Mutating a nanobody against a Synechococcus DUF1311 protein

The target is a DUF1311 domain-containing protein from unclassified Synechococcus.

Target sequence: MISGIVLLLTSGFWIGTASAASLQSVNPVAMECFRLDRIASCQSALIRAEELQRRAASMDRYPCQTMLLGLQSDLVMVQLSAGRGKKAVDFLTDVNRQCRGF

Starting nanobody, numbered sequentially rather than by an antibody scheme: QLQLVESGGGLVQAGGSMRLSCAASGFIELDLVGWHRQAPGKQRELVAKIGDDTTYLDDSVKGRFTISRDNTKNTVYLQMNSLKVEDTAVYYCAAAESRSDFFAVYWGQGTQVTVSS

Computed backbone of the complex, before any changes:
Amino acid sequence: MISGIVLLLTSGFWIGTASAASLQSVNPVAMECFRLDRIASCQSALIRAEELQRRAASMDRYPCQTMLLGLQSDLVMVQLSAGRGKKAVDFLTDVNRQCRGF
Amino acid sequence: QLQLVESGGGLVQAGGSMRLSCAASGFIELDLVGWHRQAPGKQRELVAKIGDDTTYLDDSVKGRFTISRDNTKNTVYLQMNSLKVEDTAVYYCAAAESRSDFFAVYWGQGTQVTVSS
């Protein structure tokens, strides 16, 4: 099924980017959450990570989905002031590796 | 085994009040607790949290909601006053355990709050 995030007509497979639900859109707000403990940044990162997690599951990218579930857990822990931010930054590297292409 | 149990939800008219409880059993201390809510079609969001010496309330609920803890009952409360239809959601409590090398987030089952006009 070719359903786009729109745009110009094209006969090929269209890979949408640029929405709030990409790896590039998650990384900066997750970093801000982990380094600065800002609740709003953590919330934004959670929203984007959950959308990516659902997409990874729908595409049978289960290792990536598993990493995104872990990222969501780290984001909640920081949001609740549980002090995991530095280890969560290291884990984000693994998320980016397992979720390459998102 | 740790269990977080939310209670106190239900149906209430706009302008009314309701108190939610989050109780834990087992060895988990309720030092770092958040109340989250999920409205239909929306993502789960933090609305209140309580830590050692700090509390947080989202701007959408400041002045209407209060979060408190009773350590003798191992229970955290969310007092909700001046309820609005927009507060309709499933409310979840979450507790973070951050001792030594153990990092875990525990969630309750959720309790429905419905505010009618």
């Amino acid at each position: 099924m070719i359903s786009g995030i729109v745009l110009l007509l094209t006969s090929g497979f269209w890979i949408g980017t640029a929405s709030a639900a990409s790896l590039q859109s998650v990384n900066p707000v997750a970093m801000e959450c982990f380094r600065l403990d800002r609740i709003a940044s953590c919330q934004s990162a959670l929203i984007r990570a959950e959308e990516l997690q659902r997409r990874a599951a729908s595409m049978d990218r289960y290792p990536c989905q598993t990493m995104l579930l872990g990222l969501q857990s780290d984001l909640v822990m920081v949001q609740l002031s549980a002090g995991r931010g530095k280890k969560a930054v290291d884990f984000l590297t693994d998320v980016n590796r397992q979720c390459r292409g998102f | 085994q740790l269990q977080l149990v939310e209670s106190g939800g239900g149906l209430v008219q706009a302008g009314g009040s309701m108190r939610l409880s989050c109780a834990a059993s087992g060895f988990i201390e309720l030092d770092l607790v958040g109340w989250h809510r999920q409205a239909p079609g929306k993502q789960r969001e933090l609305v209140a949290k309580i830590g050692d010496d700090t509390t947080y309330l989202d701007d959408s609920v400041k002045g209407r909601f209060t979060i408190s803890r009773d350590n003798t009952k191992n229970t955290v409360y969310l007092q909700m006053n001046s309820l609005k239809v927009e507060d309709t959601a499933v409310y979840y409590c979450a507790a973070a355990e951050s001792r030594s090398d153990f990092f875990a987030v525990y969630w309750g089952q959720g309790t429905q709050v419905t505010v009618s006009s």

Every structure and outcome here is a computed prediction, and none has been confirmed by experiment.

Q: Predict the outcome of the nanobody mutation G34L on complex formation with the target.

A: Complex formation is predicted to be strongly disfavoured. G34, in CDR1, only grazes target L80, and with leucine there the nanobody has no reliable placement. Glycine probably leaves room that a large side chain would crowd. The starting design remains the parent, the best design so far and the basis of the next mutant.

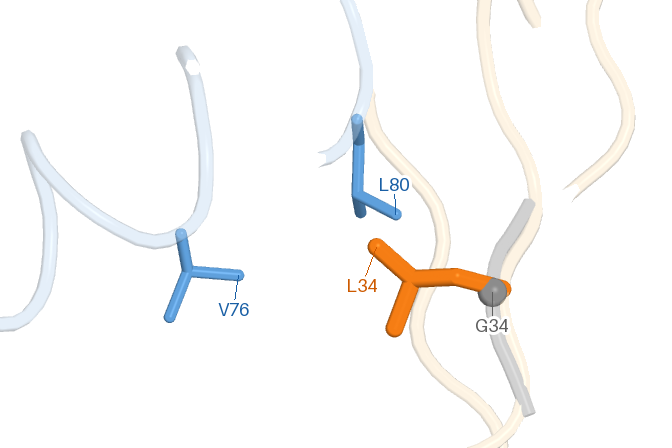
G34L on the parent's pose near target V76 and L80, with the old side chain gray, the new one orange and target residues blue. The close-ups each come from a single predicted structure, whose polar contacts are dashed; the text goes by what most predictions agree on, which may be fewer bonds.

Q: Is the E97K, F103N mutant predicted to be a stronger binder?

A: No, it is predicted to be far weaker. In the parent's CDR3, F103 packs against target M77 and R84, while E97 just brushes M77. The mutant has no dependable pose, and the charge reversal cannot be separated from the loss of the aromatic ring.

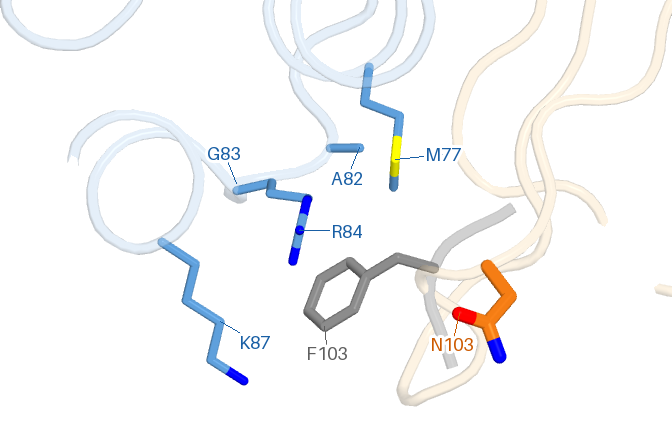
F103N on the parent's pose, near target M77, R84 and K87.

Q: What verdict would you give A96Y with D101W for binding the target?

A: Unfavourable; predicted binding drops sharply. In CDR3, A96 rests against target L80, and D101 has no steady partner in this parent. Two large aromatic side chains may be more than the loop can accommodate, though the modelled complex is too uncertain to show it.

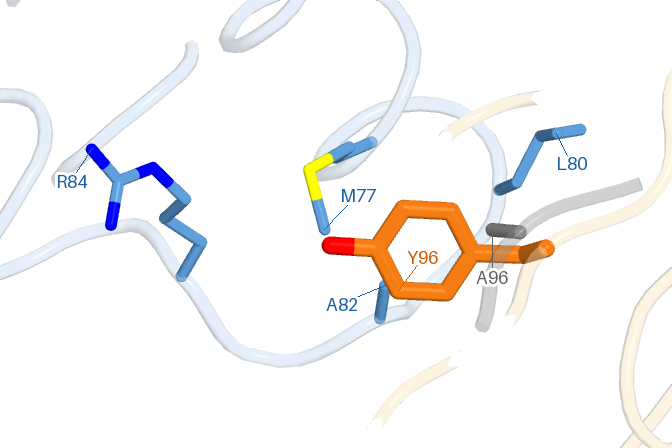
A96Y on the parent's pose, among target M77, L80, A82 and R84.

Q: Would swapping the parent for the K49D, Y56R mutant improve our hit?

A: No, a large setback is predicted. In CDR2, K49 hydrogen bonds to target S81 and the backbone of Q79, and lies against L80. Nanobody Y56 leans on target I39. No clear pose emerges for the mutant. Aspartate cannot donate lysine's hydrogen bonds, and arginine puts a charge beside a nonpolar residue, so either could be responsible.

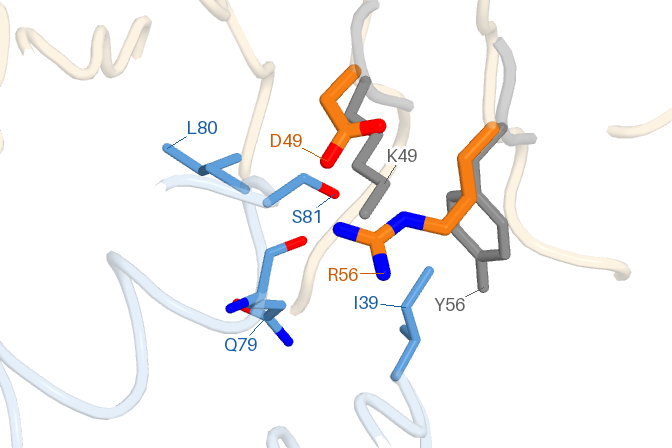
K49D and Y56R on the parent's pose, with target I39, Q79, L80 and S81.

Q: How do you expect A96V with S98L to affect complex formation?

A: It is predicted to be disfavoured. Both mutations add nonpolar bulk to CDR3, where A96 meets target L80 and S98 makes no lasting contact. The mutant cannot be placed with confidence, so the contacts do not reveal which mutation matters.

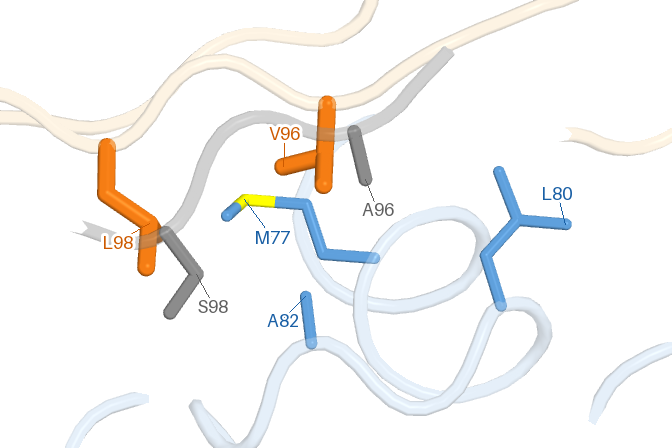
A96V and S98L on the parent's pose, with target M77, L80 and A82.

Q: Is the L32P mutant expected to bind more strongly?

A: Yes, it is predicted to be stronger. L32, in CDR1, packs against target A82, whereas proline reaches both L80 and A82. Elsewhere, framework L46 gains contact with target I39, and nanobody A96 loosens from target L80. The compact ring plausibly suits this nonpolar patch and may also stiffen the loop. L32P is carried into the new parent.

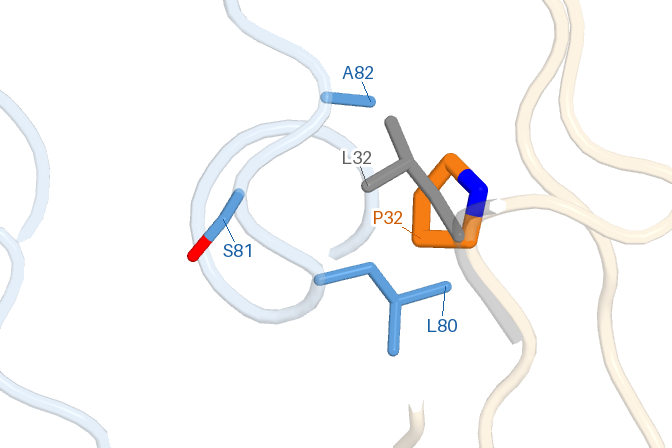
L32P beside target L80, S81 and A82.

Q: What is your verdict on G34R with Y56W?

A: Unfavourable; modelled binding goes down steeply. In the parent, G34 lies at the edge of target L80 and Y56 contacts target I39. The mutant finds no convincing pose. Crowding at position 34 would agree with G34L, although the larger ring at 56 may contribute.

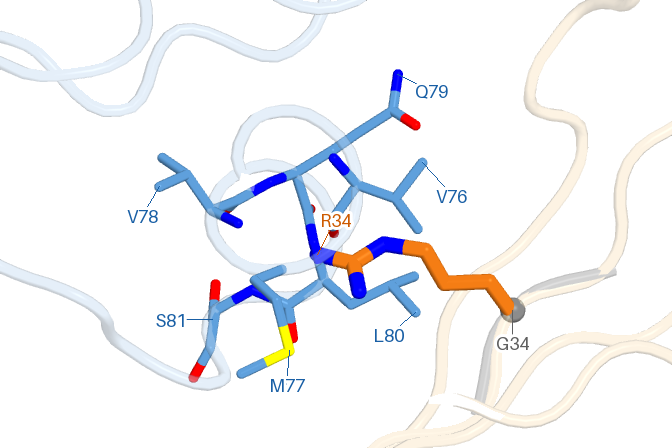
G34R on the parent's pose, facing target V76 through S81.

Q: Would replacing the parent with the G51R, A96V mutant improve our hit?

A: Yes, an improvement is predicted. G51, in CDR2, has no steady contact, but arginine lies against target S81 and hydrogen bonds to its backbone. In CDR3, A96 only skims target M77, L80 and A82, while valine packs against all three. The added hydrogen bond and the fuller nonpolar fit could both help, so neither takes sole credit. Both mutations join L32P in the parent.

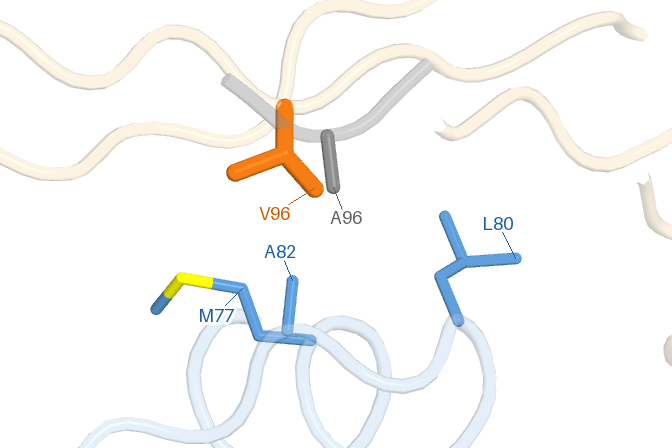
A96V beside target M77, L80 and A82.

Q: Predict the outcome of K49N with D101W on complex formation.

A: It is predicted to be heavily disfavoured. Nanobody K49 packs along target Q79 and L80 and hydrogen bonds to S81 and the Q79 backbone, while nanobody D101 has no regular partner. Asparagine may be too short to replace lysine, but the pose is uncertain and D101W could share the blame.

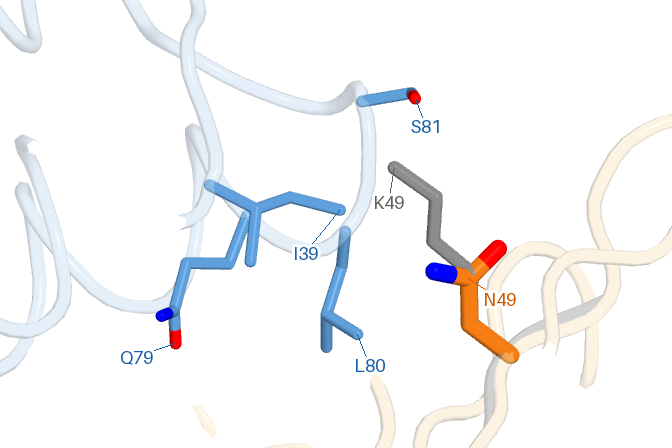
K49N on the parent's pose, with target I39, Q79, L80 and S81.

Q: Is the G34A, V105P mutant a stronger binder in the prediction?

A: No, it is modelled as much weaker. V105, in CDR3, covers target S73, V76 and M77, and G34 in CDR1 grazes target L80. Proline might distort the CDR3 backbone, and even a methyl group might crowd position 34. There is no trustworthy pose to decide between them.

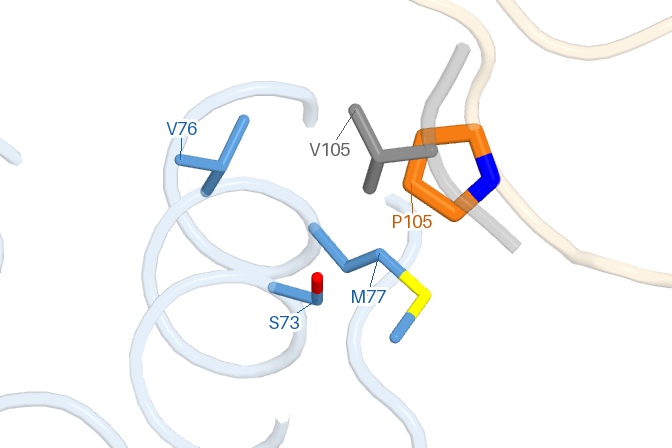
V105P on the parent's pose, against target S73, V76 and M77.

Q: How would you judge G34I with F103N for binding the target?

A: Unfavourable; predicted binding falls a long way. The pair removes the ring that meets target M77 and R84 and adds a branched side chain near target L80, leaving the placement unresolved. Every replacement of nanobody G34 has fared badly, which casts suspicion on isoleucine without isolating it.

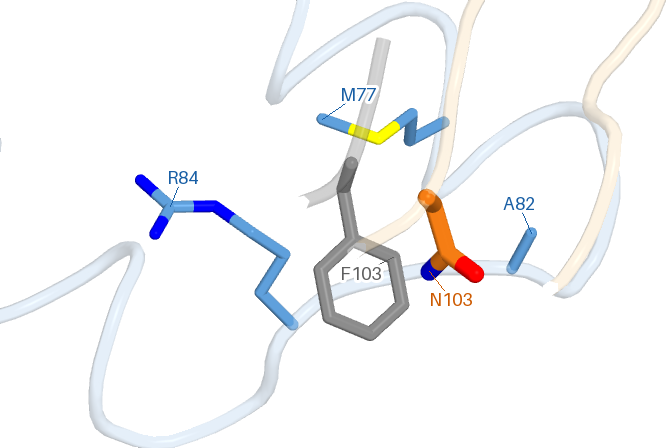
F103N on the parent's pose, near target M77, A82 and R84.

Q: Would swapping the parent for the D52G mutant be an improvement?

A: No, it is a predicted setback. Neither aspartate nor glycine at this CDR2 position makes steady contact with the target, so the contacts do not explain the result. Glycine might loosen the loop that carries R51.

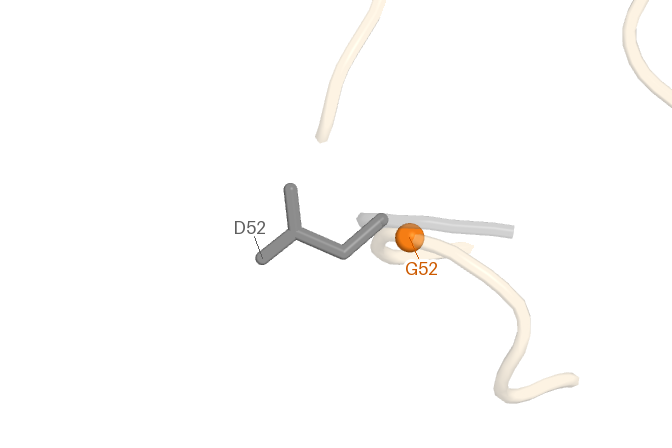
D52G, with no target residue near enough to be drawn.

Q: What do you predict P32N with V96I does to complex formation?

A: Complex formation is predicted to be strongly disfavoured. Nanobody P32 sits against target L80, and nanobody V96 against target M77, L80 and A82. The mutant has no well-defined pose. Polar asparagine may suit this nonpolar patch poorly, or isoleucine may overfill the space that valine occupies.

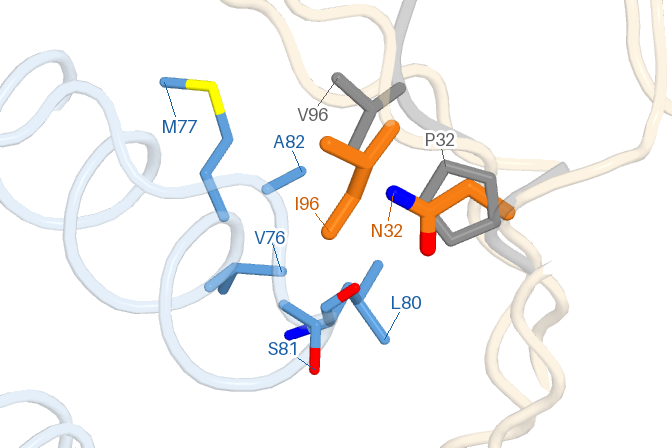
V96I and P32N on the parent's pose, near target M77, L80 and A82.

Q: Is the R51S, V96P mutant predicted to bind more tightly?

A: No, its predicted binding is far weaker. Serine probably cannot reach the target S81 backbone as R51 does, and proline may bend the start of CDR3 away from target M77, L80 and A82. Without a reliable pose, both remain inferences.

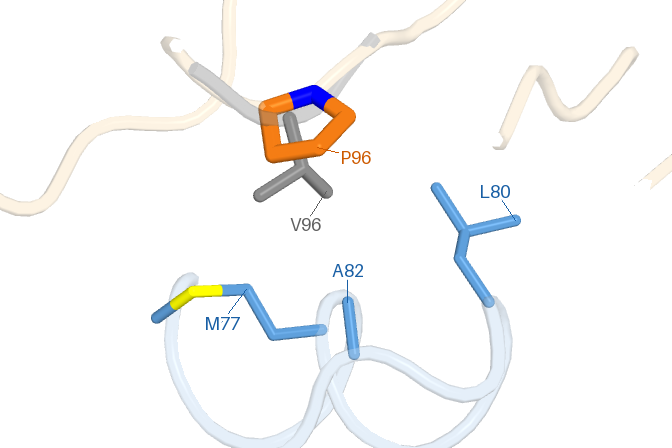
V96P on the parent's pose, with target M77, L80 and A82.

Q: What verdict would you give V96T?

A: Unfavourable; computed binding goes down sharply. Threonine has nearly the shape of valine but exchanges a methyl for a hydroxyl, and that alone leaves the complex without a confident arrangement. The likely reason is that the side chains of target M77, L80 and A82 offer a buried hydroxyl no good partner.

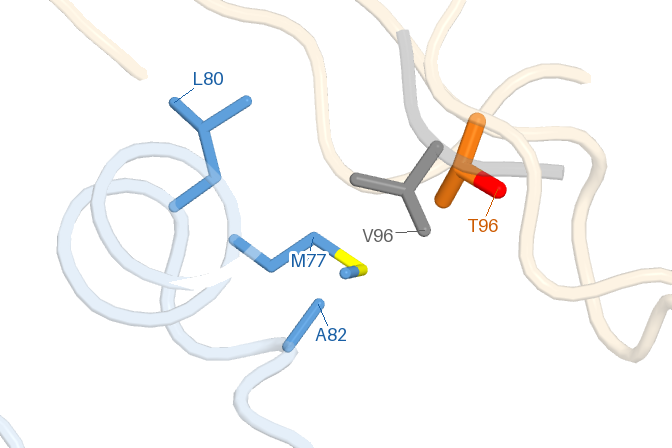
V96T on the parent's pose, with target M77, L80 and A82.

Q: Would the R51L, Y56K mutant improve on the parent?

A: No, a major setback is predicted. A leucine side chain cannot make R51's hydrogen bond to the target S81 backbone, and lysine offers target I39 a flexible, charged chain in place of a flat ring. Either loss could matter, and the mutant's position on the target is uncertain.

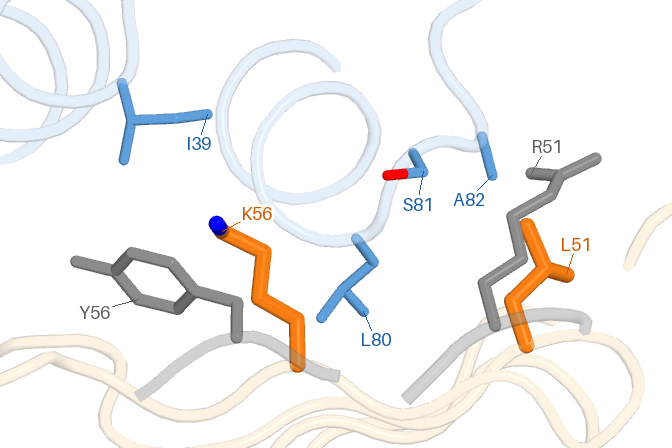
R51L and Y56K with target I39, L80, S81 and A82.

Q: Predict the outcome of R51S with Y56I on complex formation.

A: It is predicted to be disfavoured. The nanobody adopts a different pose, in which neither new CDR2 residue keeps steady contact. The parent's links from these positions to target S81 and I39 are gone, perhaps because the shorter side chains lack the reach.

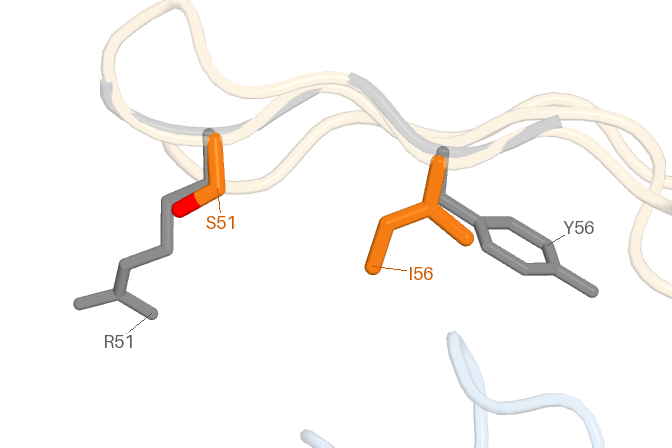
R51S and Y56I, with the parent laid onto the mutant's pose and no target residue near enough to be drawn.

Q: Is the F103N, A104E mutant expected to be a stronger binder?

A: Yes, stronger binding is predicted. In CDR3, F103 packs against target M77 and R84. Asparagine instead lies against target G70, D74 and R84, and hydrogen bonds to D74 and the G70 backbone. Nanobody A104 has no steady contact, and glutamate there only brushes target S73 and M77. Nanobody V96 gives up its packing against target L80.

The amide's hydrogen bonds are a plausible source of the gain. However, F103N fares badly alongside E97K or G34I and is never tried alone, so the credit belongs to the pair. Both mutations enter the parent.

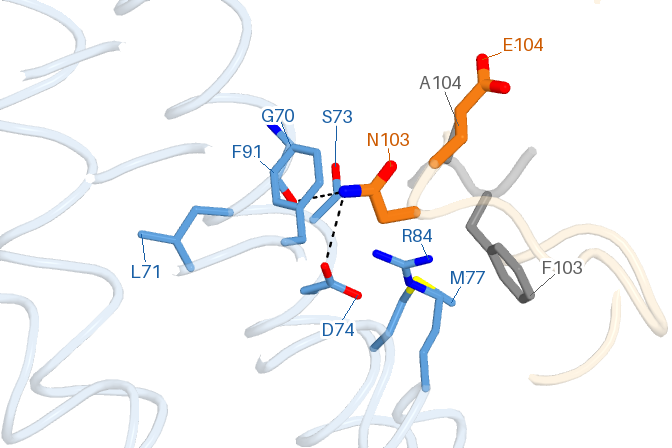
F103N and A104E, with the parent laid onto the mutant's pose, near target G70, S73, D74, M77 and R84.

Q: What is your verdict on Y56A with F102G?

A: Unfavourable; predicted binding drops greatly. Alanine at CDR2 position 56 loses target I39. In CDR3, F102 lightly touches target M77 and R84, and glycine grazes only R84. Nanobody V96 regains target L80, but nanobody L46 and K49 lose their packing against target I39 and Q79 respectively. The parent's salt bridge from D101 to target K87 also disappears. The two rings may therefore help hold their neighbours in place.

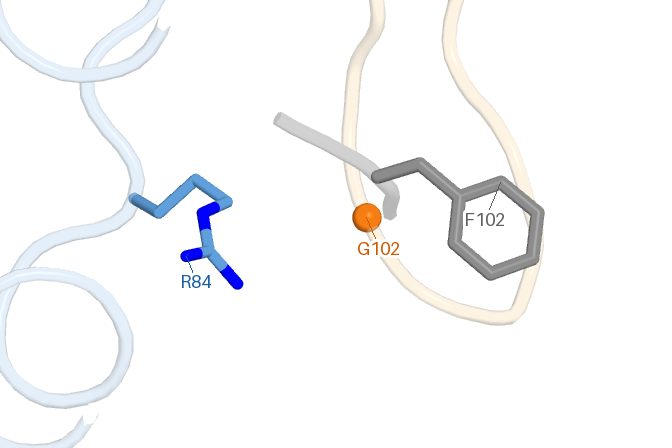
F102G beside target R84.

The best design overall carries L32P, G51R, A96V, F103N and A104E. It is predicted to bind far better than the starting nanobody, and its interface is modelled with confidence.

Final sequence: QLQLVESGGGLVQAGGSMRLSCAASGFIELDPVGWHRQAPGKQRELVAKIRDDTTYLDDSVKGRFTISRDNTKNTVYLQMNSLKVEDTAVYYCAAVESRSDFNEVYWGQGTQVTVSS

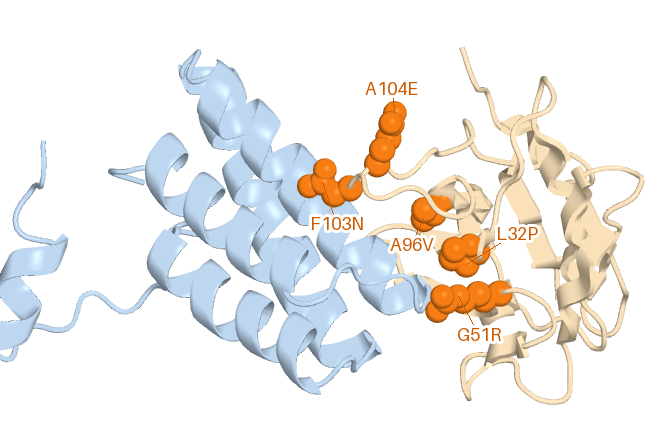
The whole final complex, with the target pale blue, the nanobody pale orange and the side chains that differ from the start as orange spheres.

The predictions favour a binder that covers the target's nonpolar V76, M77, L80 and A82 with closely fitting side chains. On the nanobody, P32 meets target L80 and A82, V96 meets target M77, and V105 and framework W107 share target V76. Valine is the preferred residue at 96, where threonine alone is very costly and tyrosine, isoleucine and proline appear only in losing pairs.

Around that patch, the predictions favour polar side chains that can reach a partner. Long, basic nanobody K49 and R51 hydrogen bond to the target backbone at Q79 and S81 respectively. The short amide of N103 bonds to target G70 and D74, while D101 makes a backbone hydrogen bond with target R84 and a salt bridge with target K87. Aromatic Y56 and framework L46 cover target I39. Framework Q43 rests on target I47, and framework R44 makes a backbone hydrogen bond with the target's own Q43.

The predictions argue against adding bulk at nanobody G34, putting a hydroxyl at 96 or replacing D52 with glycine. They also discourage shortening K49 or R51, replacing Y56 and putting proline at 105, although that advice rests on paired mutations and is less certain.